A tyrosine on a short helix was the landmark of this site on endoribonuclease YbeY from Candidatus Wildermuthbacteria. Beside it lay a hydrophobic patch, the exposed face of a β-sheet and a loop rich in glutamate. All the structures here were modeled, and the effects on binding are estimates that no experiment has checked.

Target sequence: MIEIKNLSGNPLRTDFLKRIGRAVLRKEHKDNLDLSVVLVKKSKMQEFNRVYRGKDAPTNVLSFQEEELGLGELVLCPAQIRKDAKKYGITFKAELVRIFIHGLLHLVGYDHEKDMDFKKMSHKEEKYLSVVS

Starting 70-residue minibinder: VKYPPSREERREMREAFLEIAMEEFGMSEREARMDFRFFLLFLPLLDVEGFEPDVAETYRRVAREFIRRR

This is the structural model for those sequences.
Amino acid sequence: MIEIKNLSGNPLRTDFLKRIGRAVLRKEHKDNLDLSVVLVKKSKMQEFNRVYRGKDAPTNVLSFQEEELGLGELVLCPAQIRKDAKKYGITFKAELVRIFIHGLLHLVGYDHEKDMDFKKMSHKEEKYLSVVS
Amino acid sequence: VKYPPSREERREMREAFLEIAMEEFGMSEREARMDFRFFLLFLPLLDVEGFEPDVAETYRRVAREFIRRR
């Protein structure tokens, strides 16, 4: 099951993220695990990053793997994602979906710190982005 | 830094949270389980003053506040 809480103050519709998430997780054989997603303001993301990663700065996404409690948790920052979308010359929605899929693949177990997993992860990201577009 | 709690501590925290959410706030078990995941994620960010001698009571107070404001 996918639960999404929007605490960012941005009136974003998030139902499409649930649909994308279910589709990706079904393909990865992880659709029976629970996923928690929270969208937060920039300042709250900075707090998360400081407390959990030792970095006193905002970021676009944090992922937290959790074997006992389901798939895990994603923390997304729409403000930071909007900034990145502008930098890359794409829409906010396109960058949001890309970051969401990236976070999902991390939770599934693709680790970009390993060369083989990074290549697989990048390929999967590109594949899923082409399908959901 | 003092988090994450141990595996046993998480189990005890979950049992207490579910009890409060279901019995005191009338939540379904499914709702309570999902809210616990958010609670555990936010817990290190919550401004919890001083560690009480009775950890269980301090934890229950913080859990009630989180559920009340959800």

That tyrosine was the target's Y52. At the start, the binder's second helix ran from the target's N-terminal strand, around E3 and K5, across to F48 and Y52. Its first helix offered arginines to the target's acidic loop at E66 and E68.

## Design 1: R14L and P44F

The binder's R14, in the first helix, only grazed target E68 and L69, while its P44, in the second, rested against Y52. With leucine and phenylalanine in their places, predicted affinity decreased sharply. The complex could no longer be modeled reliably, so there were no new contacts to read. A phenyl ring may have been too bulky beside Y52, or the acidic loop may have needed the positive charge nearby, but the two effects could not be separated.

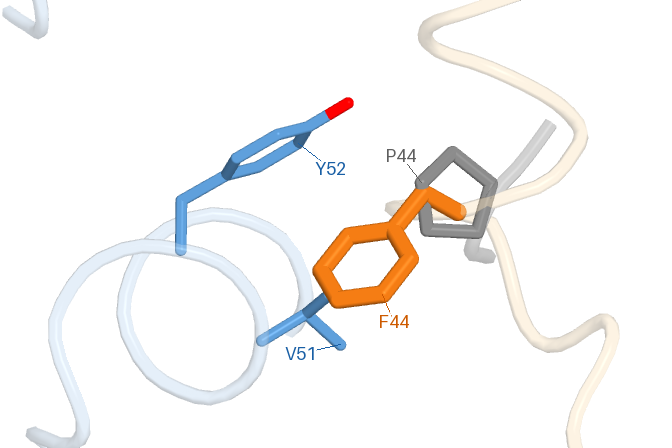
P44F beside target V51 and Y52, with the variant laid onto the earlier pose, the old side chain in gray, the new one in orange and target residues in blue. Dashes in these pictures mark polar contacts in a single prediction; some don't hold up in repeat predictions, and the text doesn't count them.

## Design 2: F38Y

The binder's F38 lay across the target's sheet, touching E3, K5, S36, V37 and V38. Substituting tyrosine left predicted affinity essentially unchanged, and the starting sequence remained the running best. The ring kept its contacts and added hydrogen bonds to the backbone of target E3 and V37. A hydroxyl must shed water to make such bonds, which may have canceled the benefit. The binder's D35 also came close to the like charge of E3.

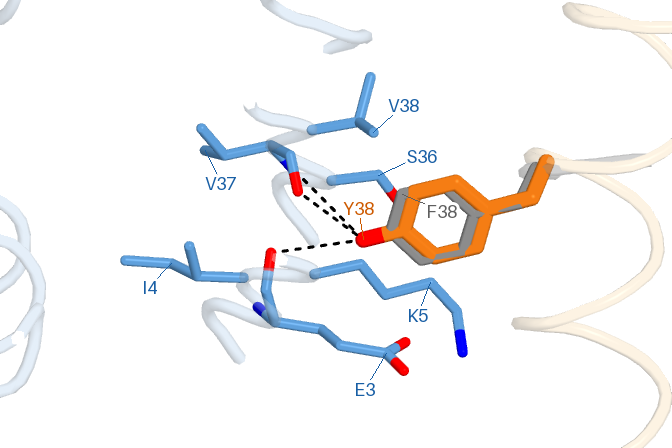
F38Y against target E3, K5, S36, V37 and V38.

## Design 3: D35E

D35, in the binder's second helix, formed a salt bridge with target K5. Lengthening it to glutamate increased predicted affinity, and this became the running best. The bridge persisted, and farther along the helix L41 gained contact with target V75 and P44 with target V51. The extra methylene perhaps let the helix settle more comfortably while keeping the charges paired. Glutamate is also generally better suited to helices than aspartate.

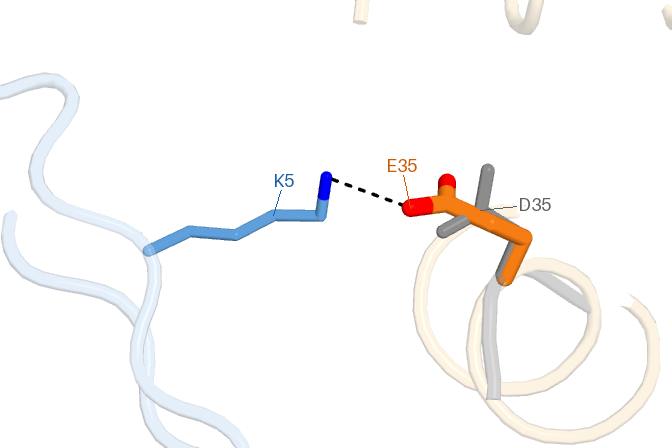
D35E beside target K5.

## Design 4: R10E and R37L

The binder's R10 paired with target E66. Its R37 formed a salt bridge with target E73 and hydrogen-bonded to S36 and the backbone of D34, L69 and G72. Predicted affinity decreased when both were replaced, and the pair was dropped.

Glutamate at position 10 found no lasting partner. Leucine at 37 touched target E66, L69 and E73 but could not reproduce the polar network, and the bridge from binder R7 to E68 disappeared too. A few new contacts along the second helix did not compensate. Removing positive charge and adding negative charge opposite so acidic a surface was the likely problem.

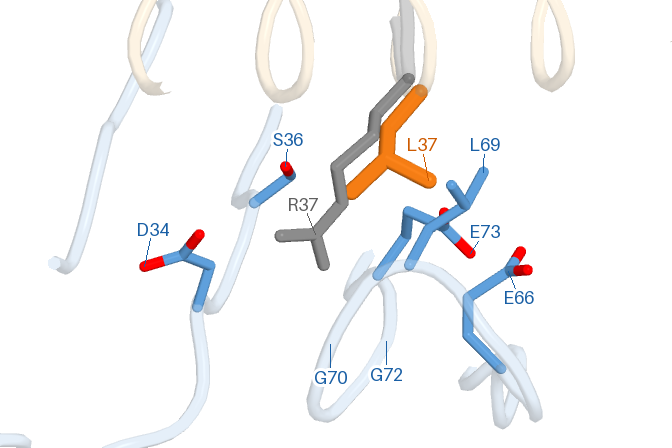
R37L among target D34, S36, E66, L69, G72 and E73.

## Design 5: R10Y and F42L

Here the binder's R10, the partner of target E66, became tyrosine, and its F42, which sat against target L7, V38 and F48, became leucine. The result was a large decrease in predicted affinity, with no trustworthy binding pose. The smaller leucine may have underfilled the hydrophobic patch, and tyrosine could not supply a salt bridge. Either loss, or both, could have been responsible.

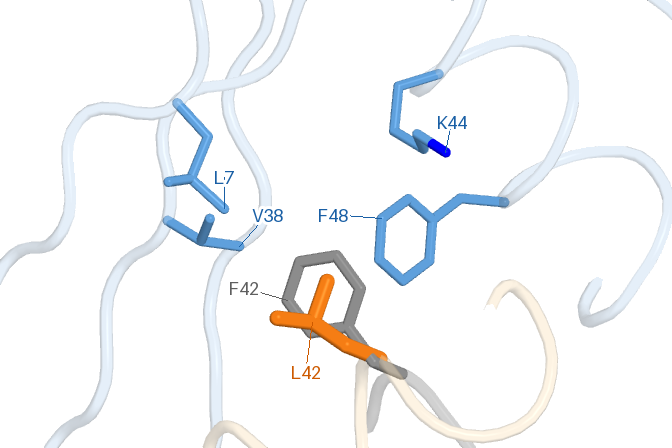
F42L near target L7, V38, K44 and F48.

## Design 6: P4L and P5F

Neither of these prolines, in the binder's N-terminal loop, had a persistent contact with the target. Replacing them increased predicted affinity, and both substitutions joined D35E in the running best.

L4 now leaned on target Y52, whereas F5 still made no regular contact. The binder's V1 also engaged target Y52, R53 and L62, although R37 gave up its contacts with D34 and S36. Consecutive prolines tightly restrict a backbone, so removing them plausibly let the N-terminus lie down on the target.

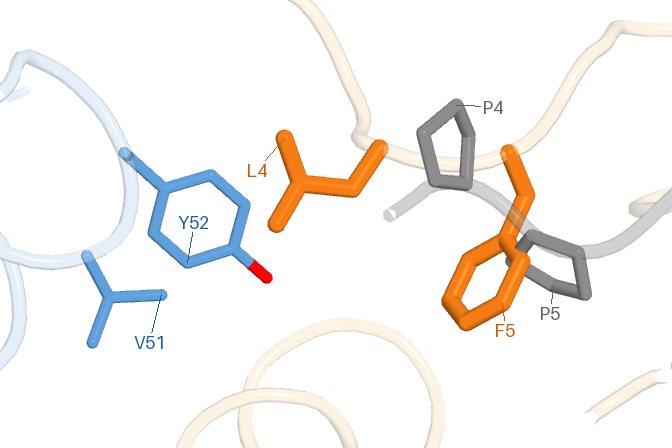
P4L and P5F near target V51 and Y52.

## Design 7: F38Y

The tyrosine substitution was tried on the new running best, where binder F38 touched target E3, K5, S36 and V38. Once more, predicted affinity hardly moved, and phenylalanine stayed. The hydrogen bonds to the backbone of E3 and V37 reappeared, as did an unfavorable approach to E3, this time by binder E35. In both backgrounds, the hydroxyl seemed to offer no net benefit over the plain ring.

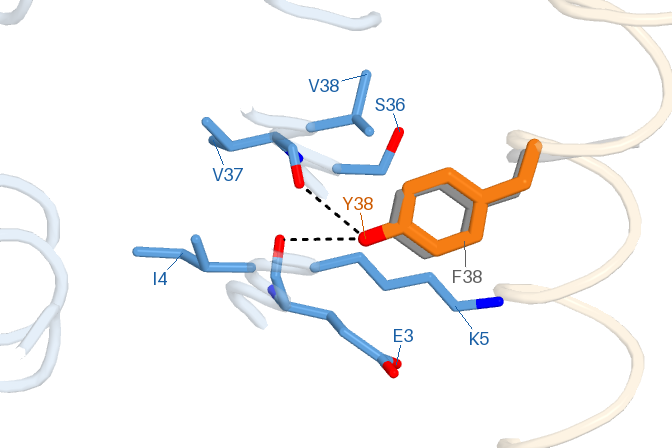
F38Y with target E3, K5, S36, V37 and V38 around it.

## Design 8: V55P

V55 sat in the binder's third helix and had no sustained contact with the target. Proline there decreased predicted affinity and was not kept. It did not reach the target either, but binder R10 lost a salt bridge to E67, while R37 gained a hydrogen bond to the backbone of L69. Since proline lacks an amide hydrogen and constrains the chain, it may have disturbed the helix and, indirectly, the binding face.

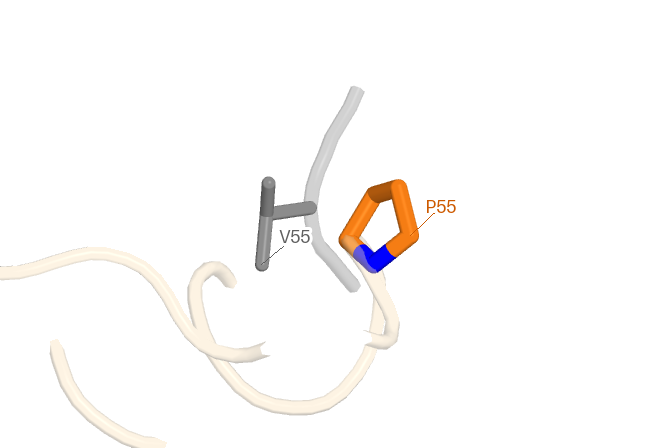
V55P, with no target residue close enough to be drawn.

## Design 9: L41Q

The binder's L41 nestled among target F48, F64, E73 and V75, with its backbone hydrogen-bonded to Y52. Predicted affinity decreased steeply with glutamine, and no dependable pose emerged. This single substitution pointed to position 41 as an anchor. Glutamine is not far from leucine in size, so the likely cost was placing a polar amide in a largely hydrophobic pocket.

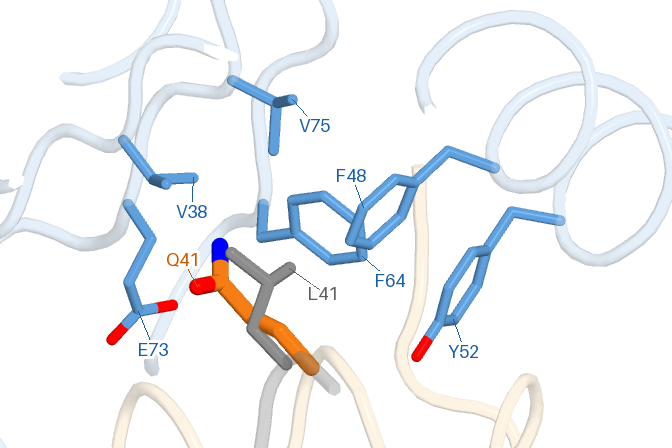
L41Q amid target V38, F48, Y52, F64, E73 and V75.

## Design 10: R7L and R11W

In the binder's first helix, R7 formed salt bridges with target E67 and E68, and R11 formed one with E68. Exchanging them for leucine and tryptophan increased predicted affinity, giving a new running best.

The binder's L7 lay against E67 and E68, while W11 hydrogen-bonded to E68 and covered parts of E68 and L69. Binder Y3 lost some close contact with E73. Exposed salt bridges compete with water and often contribute little, so burying the loop's nonpolar atoms may have been worth more, especially with R10 and R37 still supplying positive charge. Neither substitution was tested alone.

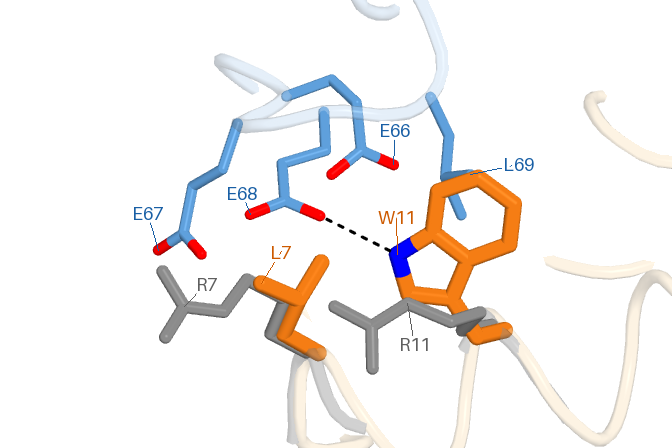
R7L and R11W along the target loop of E66, E67, E68 and L69.

## Design 11: L4E

The binder's L4, which rested on target Y52, became glutamate. Predicted affinity stayed about level, and leucine was retained. Glutamate still touched Y52, presumably through its methylenes, and binder Y3 regained its close contact with E73. Tolerance of a charge suggested that position 4 was partly exposed to solvent.

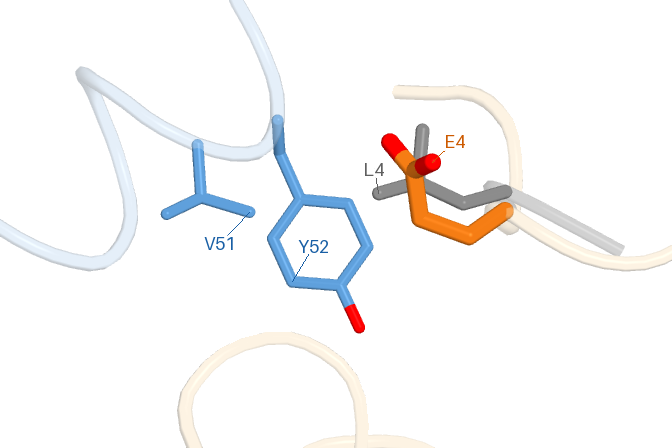
L4E next to target V51 and Y52.

## Design 12: L4M

Methionine was the next replacement for binder L4 against target Y52. It made no appreciable difference to predicted affinity, and the running best stood. The longer side chain reached target V51 as well as Y52, to no evident advantage. With leucine, glutamate and methionine all comparable, the earlier gain at this loop may have owed more to removing proline than to leucine itself.

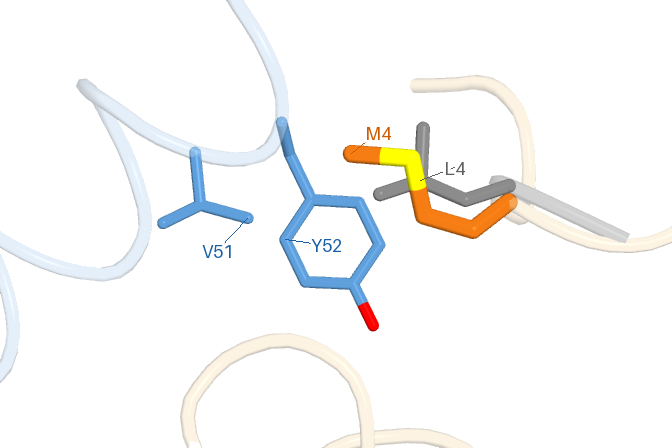
L4M next to target V51 and Y52.

## Design 13: L4W and L45R

Binder L4 touched Y52, and binder L45 spread over the same target helix at E47, F48, V51 and Y52. Tryptophan and arginine in these positions brought a large decrease in predicted affinity. W4 merely brushed V51 and Y52, R45 held no stable contact, and binder V1 lost target L62. Uncovering the hydrophobic face of the helix was a plausible cause, though tryptophan was bulkier than the residues tolerated at position 4 and may have shared the blame.

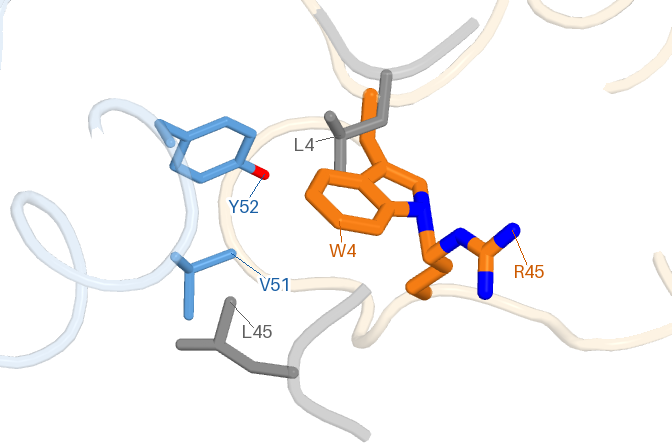
L45R and L4W near target V51 and Y52, with the old binder laid onto the new pose.

## Design 14: V1R and Y3N

The binder's V1 was tucked against target Y52, R53, L62 and F64, and made a backbone-to-backbone hydrogen bond with S63. Its Y3 lay along target F64, Q65 and E66, hydrogen-bonding to E73 and the backbone of F64. Substituting both decreased predicted affinity substantially.

R1 only skimmed R53, and N3 had no consistent partner. The binder's W11, R14 and L45 each lost a contact as well, and a new salt bridge from binder D47 to target K44 did not make up for it. The N-terminus had apparently come loose, perhaps because arginine faced a like charge and asparagine could not fill the place of a ring.

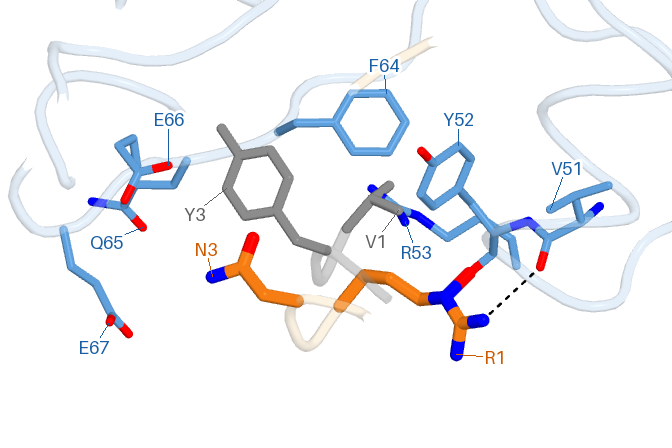
V1R and Y3N near target Y52, R53, F64, Q65 and E66.

## Design 15: Y3I

This design changed only the binder's Y3, with its ring along target F64 to E66 and its hydrogen bonds to F64 and E73. Isoleucine caused a marked decrease in predicted affinity. It retained contact with F64 alone and made neither hydrogen bond, while binder V1 slipped off L62. New bonds from binder R37 to the loop backbone were not enough. Hydrophobicity by itself seemed insufficient here, where the tyrosine had offered reach, a flat surface and a hydroxyl.

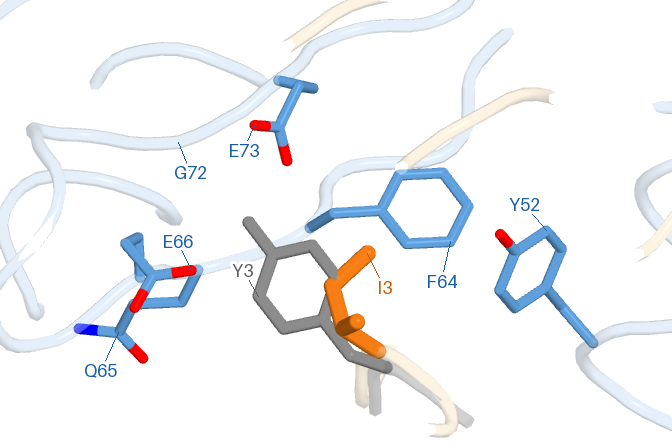
Y3I near target F64, Q65, E66 and E73.

## Design 16: Y3F and F38H

Binder Y3, hydrogen-bonded to target F64 and E73, became phenylalanine, and binder F38, on target E3, K5, S36 and V38, became histidine. Together they decreased predicted affinity and were set aside.

F3 touched F64, E66 and E73 but lacked the hydrogen bonds. H38 hydrogen-bonded to K5 while losing the rest of the sheet. The decrease was milder than with Y3I, consistent with some value in a ring at position 3, but it could not be divided between the missing hydroxyl and the smaller, more polar histidine.

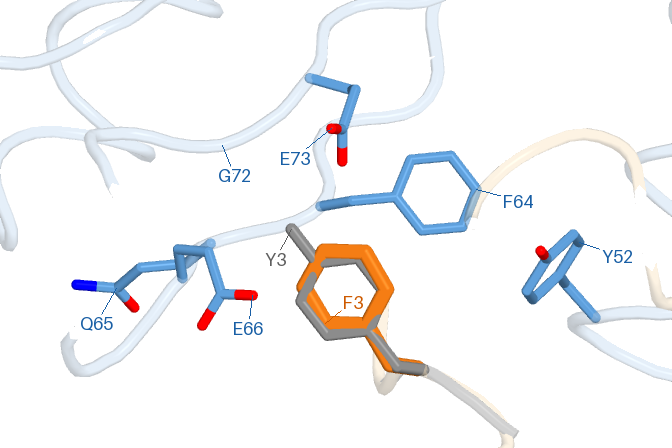
Y3F near target F64, Q65, E66 and E73.

## Design 17: V1I and L41M

Binder V1 sat among target Y52, R53, L62 and F64, and binder L41 among F48, F64, E73 and V75. Both substitutions were conservative, and predicted affinity decreased. I1 and M41 preserved the old contacts, and methionine added target V38. Elsewhere the binder gained contacts with E73 and D34, while R14 lost L69. These changes did not explain the result, though slight crowding or the flexibility of methionine may have contributed.

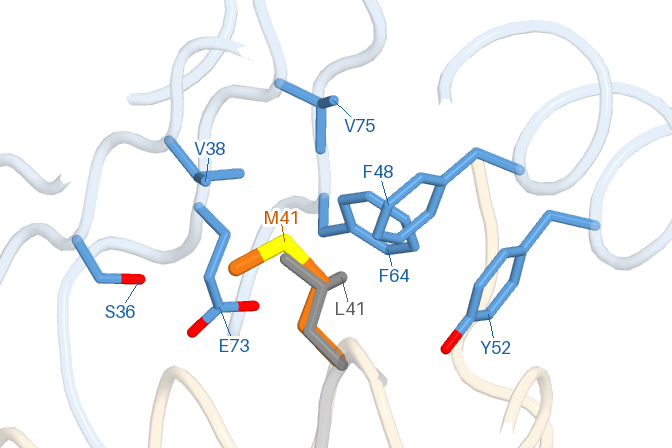
L41M amid target V38, F48, Y52, F64, E73 and V75.

## The resulting binder

Design 10 was the best overall, carrying P4L, P5F, R7L, R11W and D35E. Its predicted affinity was far higher than that of the starting sequence, and its interface was modeled with confidence.

Final sequence: VKYLFSLEERWEMREAFLEIAMEEFGMSEREARMEFRFFLLFLPLLDVEGFEPDVAETYRRVAREFIRRR

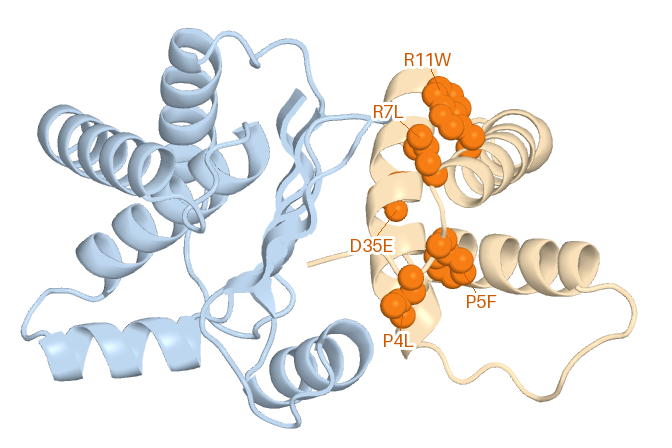
The whole final complex, with the target in pale blue, the binder in pale orange and the side chains that differ from the start as orange spheres.

## What the target favored

The predictions favored a hydrophobic center on the binder's second helix, with L41 in the pocket by target F48, F64 and V75, and F42 and L45 covering the adjoining patch. At position 38, phenylalanine and tyrosine served equally against the sheet, and glutamate was preferred to aspartate at 35, opposite target K5.

They also favored a binder N-terminus without the proline pair, with valine at position 1 and tyrosine at 3 lying along the target strand around F64. Position 4 accepted leucine, methionine or glutamate. Facing the acidic loop, the preferred arrangement combined leucine at 7 and tryptophan at 11 with arginines at 10 and 37.

The clearest things to avoid, because they were tested singly, were polar glutamine at 41, aliphatic isoleucine at 3 and proline at 55 in the third helix. Paired substitutions suggested more tentatively that a binder should keep R10 and R37, avoid charge at 1 and 45, and neither shrink the rings at 38 and 42 nor add bulk at 44 beside the target's Y52.